Researcher: What is the target?

Modeller: A phytanoyl-CoA dioxygenase family protein from Phenylobacterium sp. The site is largely nonpolar, spanning its first helix, an exposed strand edge and nearby loops. All structures and outcomes here are computed, not measured.

Researcher: The target sequence is: MLPAYLFGALQQALQEEGFLDPLAGEFVTGEEGRGEPDVYWRVVRPDSPSDVGSIHADKWFWDLLGFDFPADMQRVKVWLPLLQDDDNPSLMVLPGSHLRDFHYTSFVNHLGHRKPQYADEDITDRLIPAPVRTGQAVVFNDRLLHGGRSTGVLRISLEFTLACRPRV

The starting binder is: KLYLNLEKVDVIIFDFFDPEIAKKVKEKALEALKEDPDDLNALLAVIGAEVVLGEDQDEYIEKYLKVEEKIEYIF

A model of the two together, with the target as the first chain:
């Protein structure tokens, strides 16, 4: 759980950009989908590929948990690098991947939690870095395939999910 | 104000934190570190704020890494 001063700063920035609808209370929360916000730190050490998770779509995590979600809203990930090598951005995405489904399996991790695992064609050489710089944020829907990479620079990032209503 | 149409584009990128927000975050995180010098959230918040402010991060990166060495993480 983030301290209130950091969460307040995130909330203020999101309100100023018009992302919150309805207002500031629409962070997706917990593994259960509504309520208290889940905001995560990610730290990837220099030259440490083991610190990087596998390629996935966030929708898979939600689907495995079986959460209901309002049909008139969408989940979007907000990812923001607080520290990275801006010449070699750490977030890797597969362009166009939000437009189709990919196969995945599941496994139980060392904490007993069921997690998705990519199980489709090899797309490693088609991943590109999202061109986001430190201090910026990148937003993508829960169907976009993404992962990370380790570089020669320490990476610190924040990420969270919003429930948003599409603009009409 | 902001248009979200994530069906036609892969990502949307925007400026998020400005220096005024970063300054307030740093002040509060430093207050938290007075109470608990090993507060990982506060250490990371100072580092992130220093990046936005264009300040040197070495001191708090070193402190963060030392605290991380003391703690077992569950993956």
């Amino acid at each position: 759980m983030l301290p209130a001063y950091l969460f307040g700063a995130l909330q203020q920035a999101l309100q100023e950009e018009g992302f919150l609808d309805p207002l500031a209370g629409e962070f997706v929360t917990g593994e259960e989908g509504r309520g208290e916000p889940d905001v995560y730190w990610r730290v990837v050490r220099p030259d440490s590929p083991s610190d990087v998770g596998s390629i996935h779509a966030d929708k898979w995590f939600w689907d495995l948990l079986g959460f209901d979600f309002p049909a008139d809203m969408q989940r979007v990930k907000v990812w923001l690098p607080l520290l990275q090598d801006d010449d070699n951005p750490s977030l890797m995405v597969l362009p166009g991947s939000h437009l189709r489904d990919f196969h995945y399996t599941s496994f139980v991790n060392h904490l007993g939690h069921r997690k998705p695992q990519y199980a489709d064609e090899d797309i490693t050489d088609r991943l590109i870095p999202a061109p986001v710089r430190t201090g910026q944020a990148v937003v993508f829907n829960d169907r976009l395939l993404h992962g990370g990479r380790s570089t020669g620079v320490l990476r610190i990032s924040l990420e969270f999910t919003l429930a948003c209503r599409p603009r009409v | 104000k902001l248009y979200l149409n994530l069906e036609k584009v892969d990502v949307i990128i925007f400026d998020f934190f400005d220096p005024e927000i970063a300054k307030k975050v740093k002040e509060k995180a430093l207050e938290a570190l007075k109470e608990d010098p090993d507060d990982l959230n506060a250490l990371l918040a100072v580092i992130g704020a220093e990046v936005v402010l264009g300040e040197d991060q070495d001191e708090y990166i070193e402190k963060y890494l030392k605290v991380e060495e003391k703690i077992e993480y569950i993956f």

Take V9R+F14V+F16Y. Binder V9 grazes target H98, F14 lies against target E17, F19, A137 and V139, and F16 sits among target L10, A13, L14 and L80. Harmful or helpful?

Modeller: Very harmful, the prediction says. No reliable bound arrangement emerges, so there are no new contacts to read. Shrinking one ring and adding a hydroxyl to another may spoil the nonpolar fit, but no single swap can be blamed.

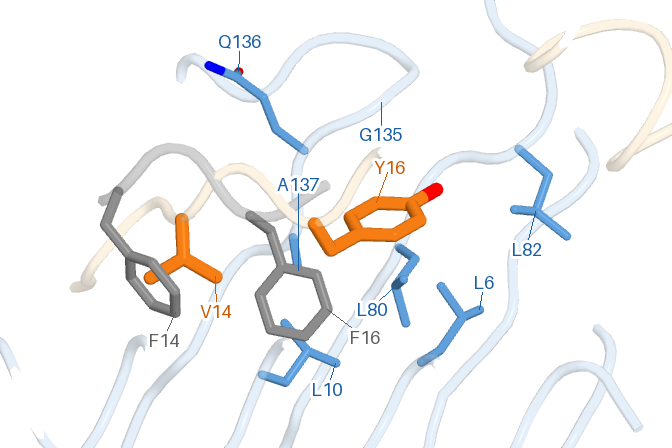
F16Y and F14V near target L10, L80 and A137, with old side chains gray, new ones orange and target residues blue. These views use one predicted model apiece and draw its polar contacts as dashes; a bond that most other predictions lack is treated as absent in the text.

Researcher: Binder K8, in a loop, has no lasting target contact. How does K8E affect the favourability of binding?

Modeller: It goes up in the prediction, making this the best design so far. E8 makes no lasting contact either, so contacts don't explain the gain. The charge reversal may act at a distance.

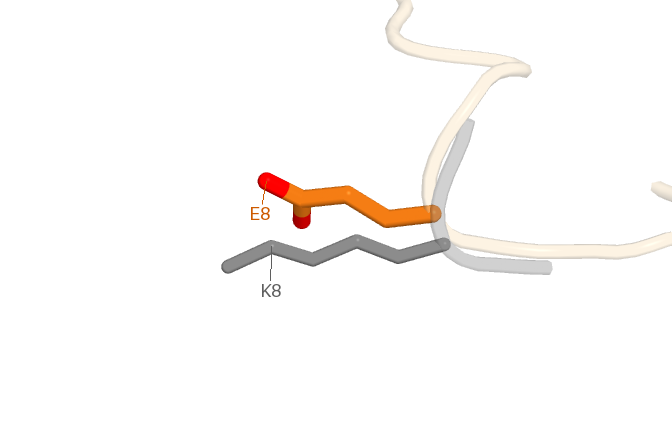
K8E, with no target residue close enough to draw.

Researcher: Binder N41 touches target P3 and hydrogen-bonds to target W41, while binder Y64 rests on target V43. Does N41H+Y64E give better affinity than the best design so far?

Modeller: No, poorer predicted affinity. H41 keeps those contacts and adds target M1 and L2, but E64 hardly reaches V43, and binder L44 loses it. Replacing a ring with a charge beside that nonpolar residue may be the cost.

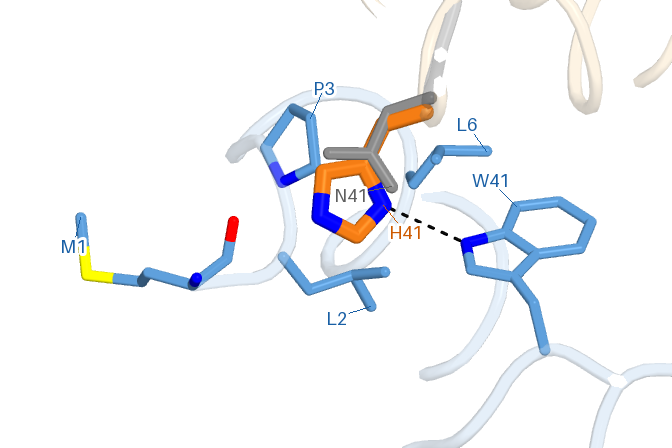
N41H beside target M1, L2, P3 and W41.

Researcher: Binder V11 touches target V138 and F140, and binder L65 has no regular partner. Does V11M+L65F bind more tightly or more loosely?

Modeller: More tightly, as modelled, and both swaps carry forward. M11 gives up F140 but spans target A130, P131 and V138, while F65 reaches target V43, R45 and L154. Both probably cover more nonpolar surface, though their contributions can't be separated.

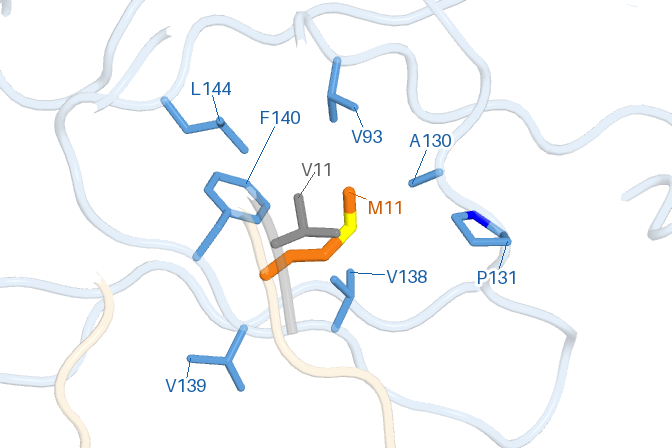
V11M among target A130, P131, V138 and F140.

Researcher: Binder K1 has no stable contact, and the backbone of V9 now hydrogen-bonds to target H98. Would K1S+V9S make a stronger or weaker binder?

Modeller: Weaker, by prediction. S1 brushes target R167 and S9 keeps the bond, but binder L4 loses its backbone bond to target F19 and its contact with V76. Serine's greater flexibility may unsettle the loop.

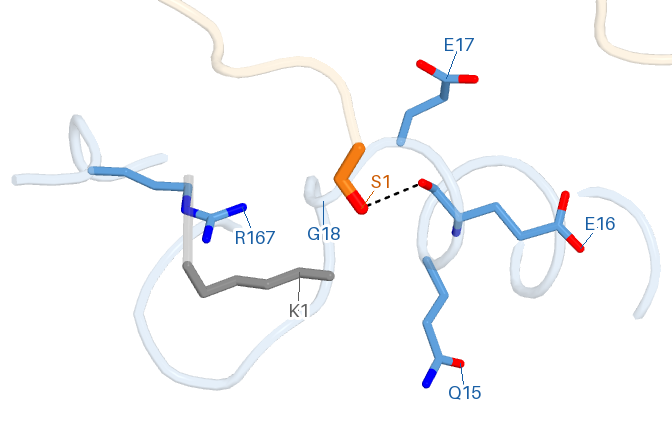
K1S near target E17, G18 and R167, with the old binder overlaid on the new pose.

Researcher: Binder L4 touches target F19, V76 and C164, with backbone bonds to F19 and Q74. Binder V51 touches target L83, and V52 has no steady partner. Is binding better after L4W+V51H+V52I, or not?

Modeller: Better, the prediction says, and this becomes the best design so far. W4 lies against target F19 and P166 without the old backbone bonds, H51 stays on L83, and I52 reaches target T134. The broad ring and longer isoleucine may add useful packing, but neither is isolated.

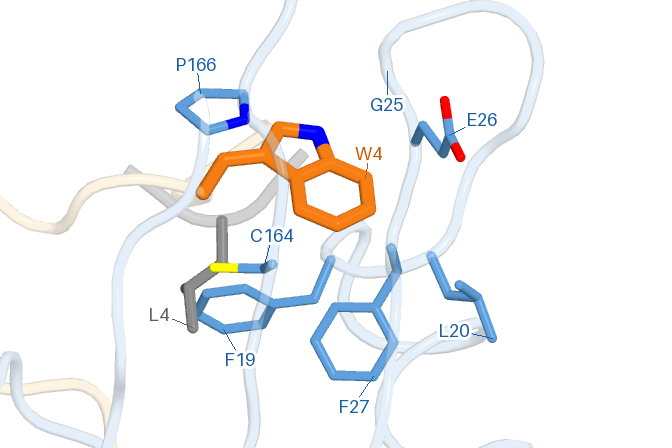
L4W near target F19, C164 and P166.

Researcher: Binder K1 now skims target E17 and G18. Is K1S alone harmful or helpful?

Modeller: Neither, in the prediction, so K1 stays. S1 holds no contact, and this terminal side chain seems to matter little. That points to V9S in the earlier pair, although the surrounding design has changed.

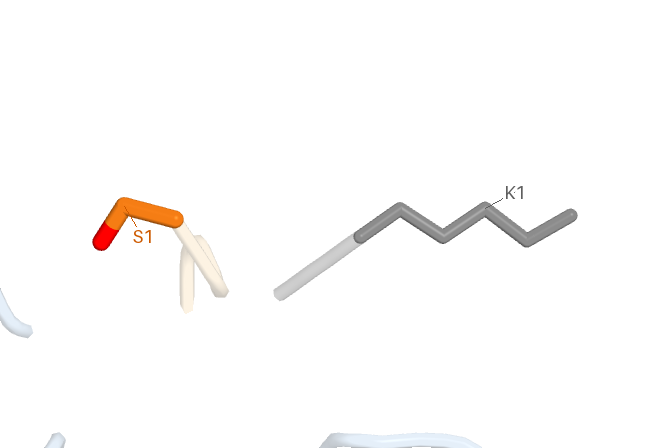
K1S with the old binder overlaid on the new pose and no target residue near enough to draw.

Researcher: Binder H51 rests on target L83. What does H51Y do to the favourability of binding?

Modeller: It goes down, as computed. Y51 keeps L83 and adds target T134, but binder F17 loses target L6. The larger ring may nudge the binder out of place, despite touching more itself.

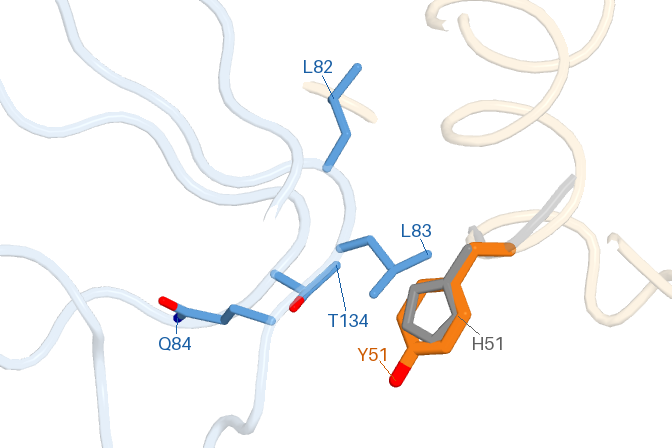
H51Y beside target L82, L83 and T134.

Researcher: Binder F16 sits among target A9, L10, A13 and L80, and binder Q57 barely meets target L83. Does F16Y+Q57G improve affinity?

Modeller: No, predicted affinity is far poorer. Y16 keeps its backbone bond to target G135 but trades A9 and A13 for the target's G135 to A137 stretch, and binder F17 loses L80. G57 has no lasting contact. The hydroxyl may suit this greasy pocket poorly, and glycine may loosen the binder's third helix.

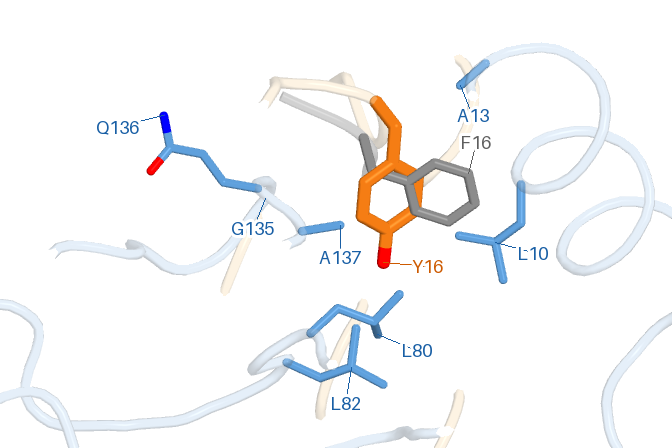
F16Y among target L10, A13, L80 and A137.

Researcher: The backbone of binder N5 bonds to target Q74, and binder D15 hydrogen-bonds to target Q136. Is N5Q+D15Q tighter or looser?

Modeller: Looser, according to the model. Q5 loses its contact, Q15 bonds to the backbone of target G135 instead, and binder W4 leaves target F19. Each side chain is longer, perhaps too long for the original geometry.

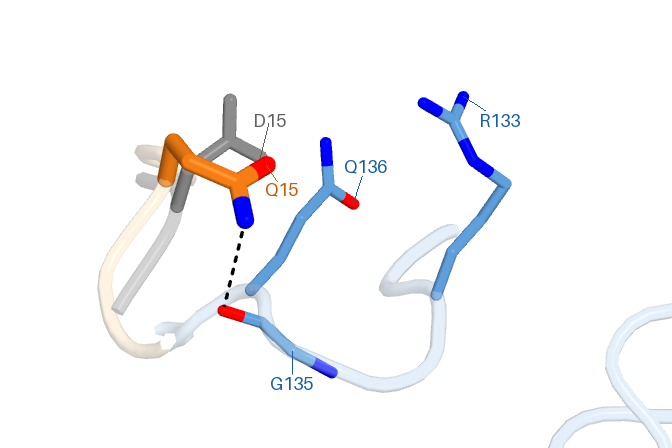
D15Q near target R133, G135 and Q136.

Researcher: Binder W4 lies on target F19 and P166, next to N5 and its bond to target Q74. Is W4T+N5Y stronger or weaker?

Modeller: Neither. Predicted binding is comparable, so the best design so far stands. T4 loses contact, but Y5 and binder K1 now cover F19, and binder L2 forms a backbone bond with it. The loop seems able to hold F19 in several ways.

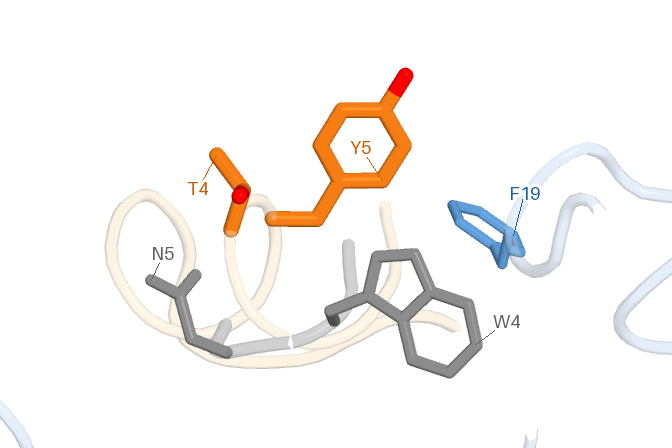
W4T+N5Y beside target F19, with the old binder overlaid on the new pose.

Researcher: Binder F16 occupies the pocket by target L10 and L80, V25 touches target L2 and L6, and I47 touches target I156. Is binding better after F16Y+V25L+I47V?

Modeller: No, it's predicted to be worse. L25 keeps only L2, and V47 stays on I156. Y16 again leaves target A9 and A13, and binder F17 again loses L80. The repetition suggests tyrosine fits badly, though it never appears alone.

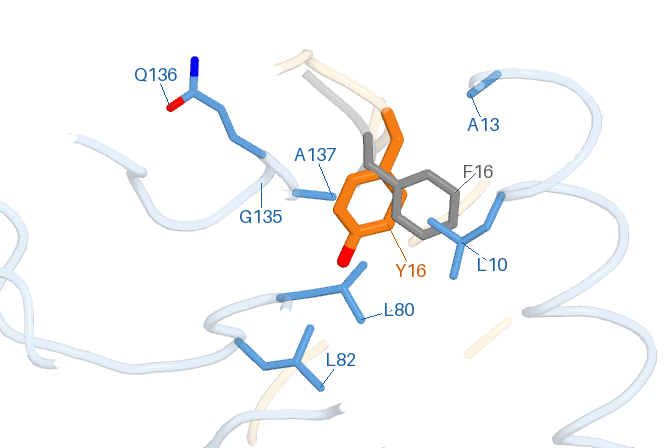
F16Y near target L10, A13, L80 and Q136.

Researcher: Binder I21 just reaches target Y5, and binder A45 sits against target W41. Is I21T+A45S harmful or helpful?

Modeller: Harmful, as modelled. T21 only grazes target A9, and S45 only brushes target P3, Y5, L6 and W41. Both swaps bring hydroxyls to largely nonpolar surroundings, where shedding water may go unrewarded.

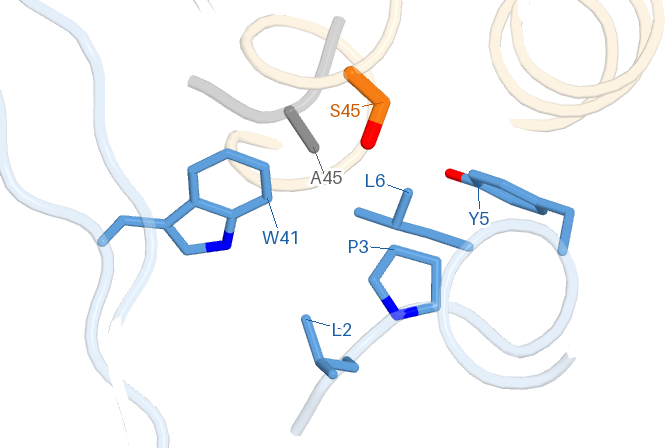
A45S near target P3, Y5, L6 and W41.

Researcher: Binder M11 touches target V93, A130 and V138, and binder F65 lies on target R45 and L154. How does M11I+F65Q affect the favourability of binding?

Modeller: It falls sharply in the prediction. I11 trades V93 for target F140, resembling the original valine, and Q65 loses both partners. Methionine's unbranched reach and phenylalanine's flat face probably suit these patches, consistent with their earlier joint gain.

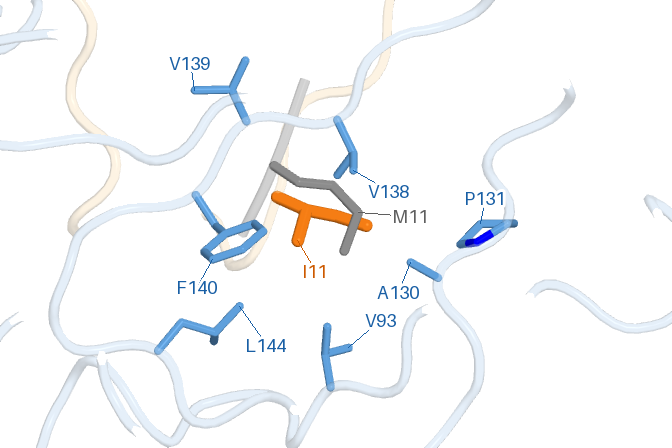
M11I among target V93, A130, V138 and F140.

Researcher: Binder Y64 covers target V43, and F65 covers target R45 and L154. Does Y64L+F65M give better affinity?

Modeller: No, poorer computed affinity. L64 loses V43, and M65 keeps only L154. Both remain nonpolar, so the reach and shape of the rings seem to matter too.

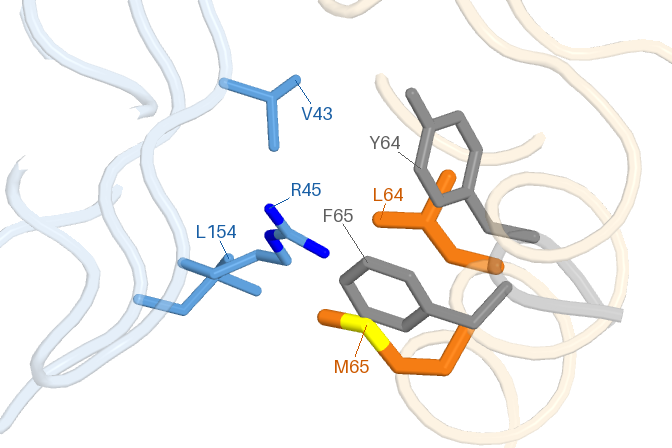
F65M and Y64L near target V43, R45 and L154.

Researcher: Binder V9 has its backbone bond to target H98, F16 touches target A9, L10, A13 and L80, and A29 grazes target L2. Does V9W+F16V+A29W bind more tightly or more loosely?

Modeller: More loosely, the model predicts. W9 exchanges the H98 bond for packing against target F19 and V76, while binder L6 loses target N141. V16 touches just target L10 and A137 alongside its G135 bond, and W29 still only grazes L2. An underfilled pocket and a displaced loop are both plausible causes.

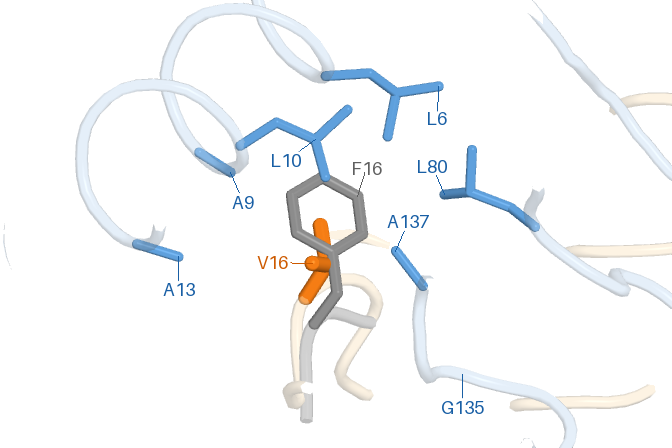
F16V among target A9, L10, A13, L80 and A137.

Researcher: Which design is best overall?

Modeller: The one carrying L4W+K8E+V11M+V51H+V52I+L65F. Its predicted binding is far better than the start's, and its interface is modelled with confidence.

Its sequence is: KLYWNLEEVDMIIFDFFDPEIAKKVKEKALEALKEDPDDLNALLAVIGAEHILGEDQDEYIEKYFKVEEKIEYIF

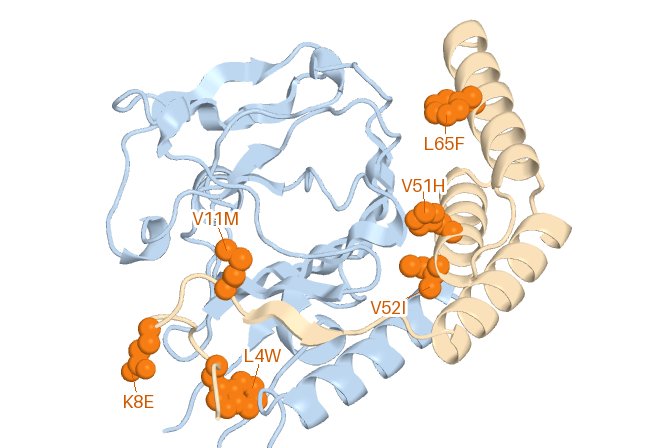
The final complex, with the target pale blue, the binder pale orange and changed side chains as orange spheres.

Researcher: What does this target want from a binder?

Modeller: The predictions favour a strand edge flanked by nonpolar packing. Binder I12, F14, F16 and F17 form backbone bonds with target V139, A137 and G135, and the two phenylalanines at 16 and 17 sit against the target's first helix and L80.

They also favour methionine at binder 11, aromatic rings at 64 and 65 over target V43, R45 and L154, and some cover for target F19, whether from binder position 4 or 5. Binder L44, A45 and I47 supply nonpolar contacts around target W41 and I156. Glutamate is preferred to lysine at binder 8, and histidine to tyrosine at 51.

They discourage tyrosine or valine at binder 16, replacing V9, losing the rings at 64 and 65, and hydroxyls at 21 and 45. Those warnings come from combined swaps, so each is less certain on its own.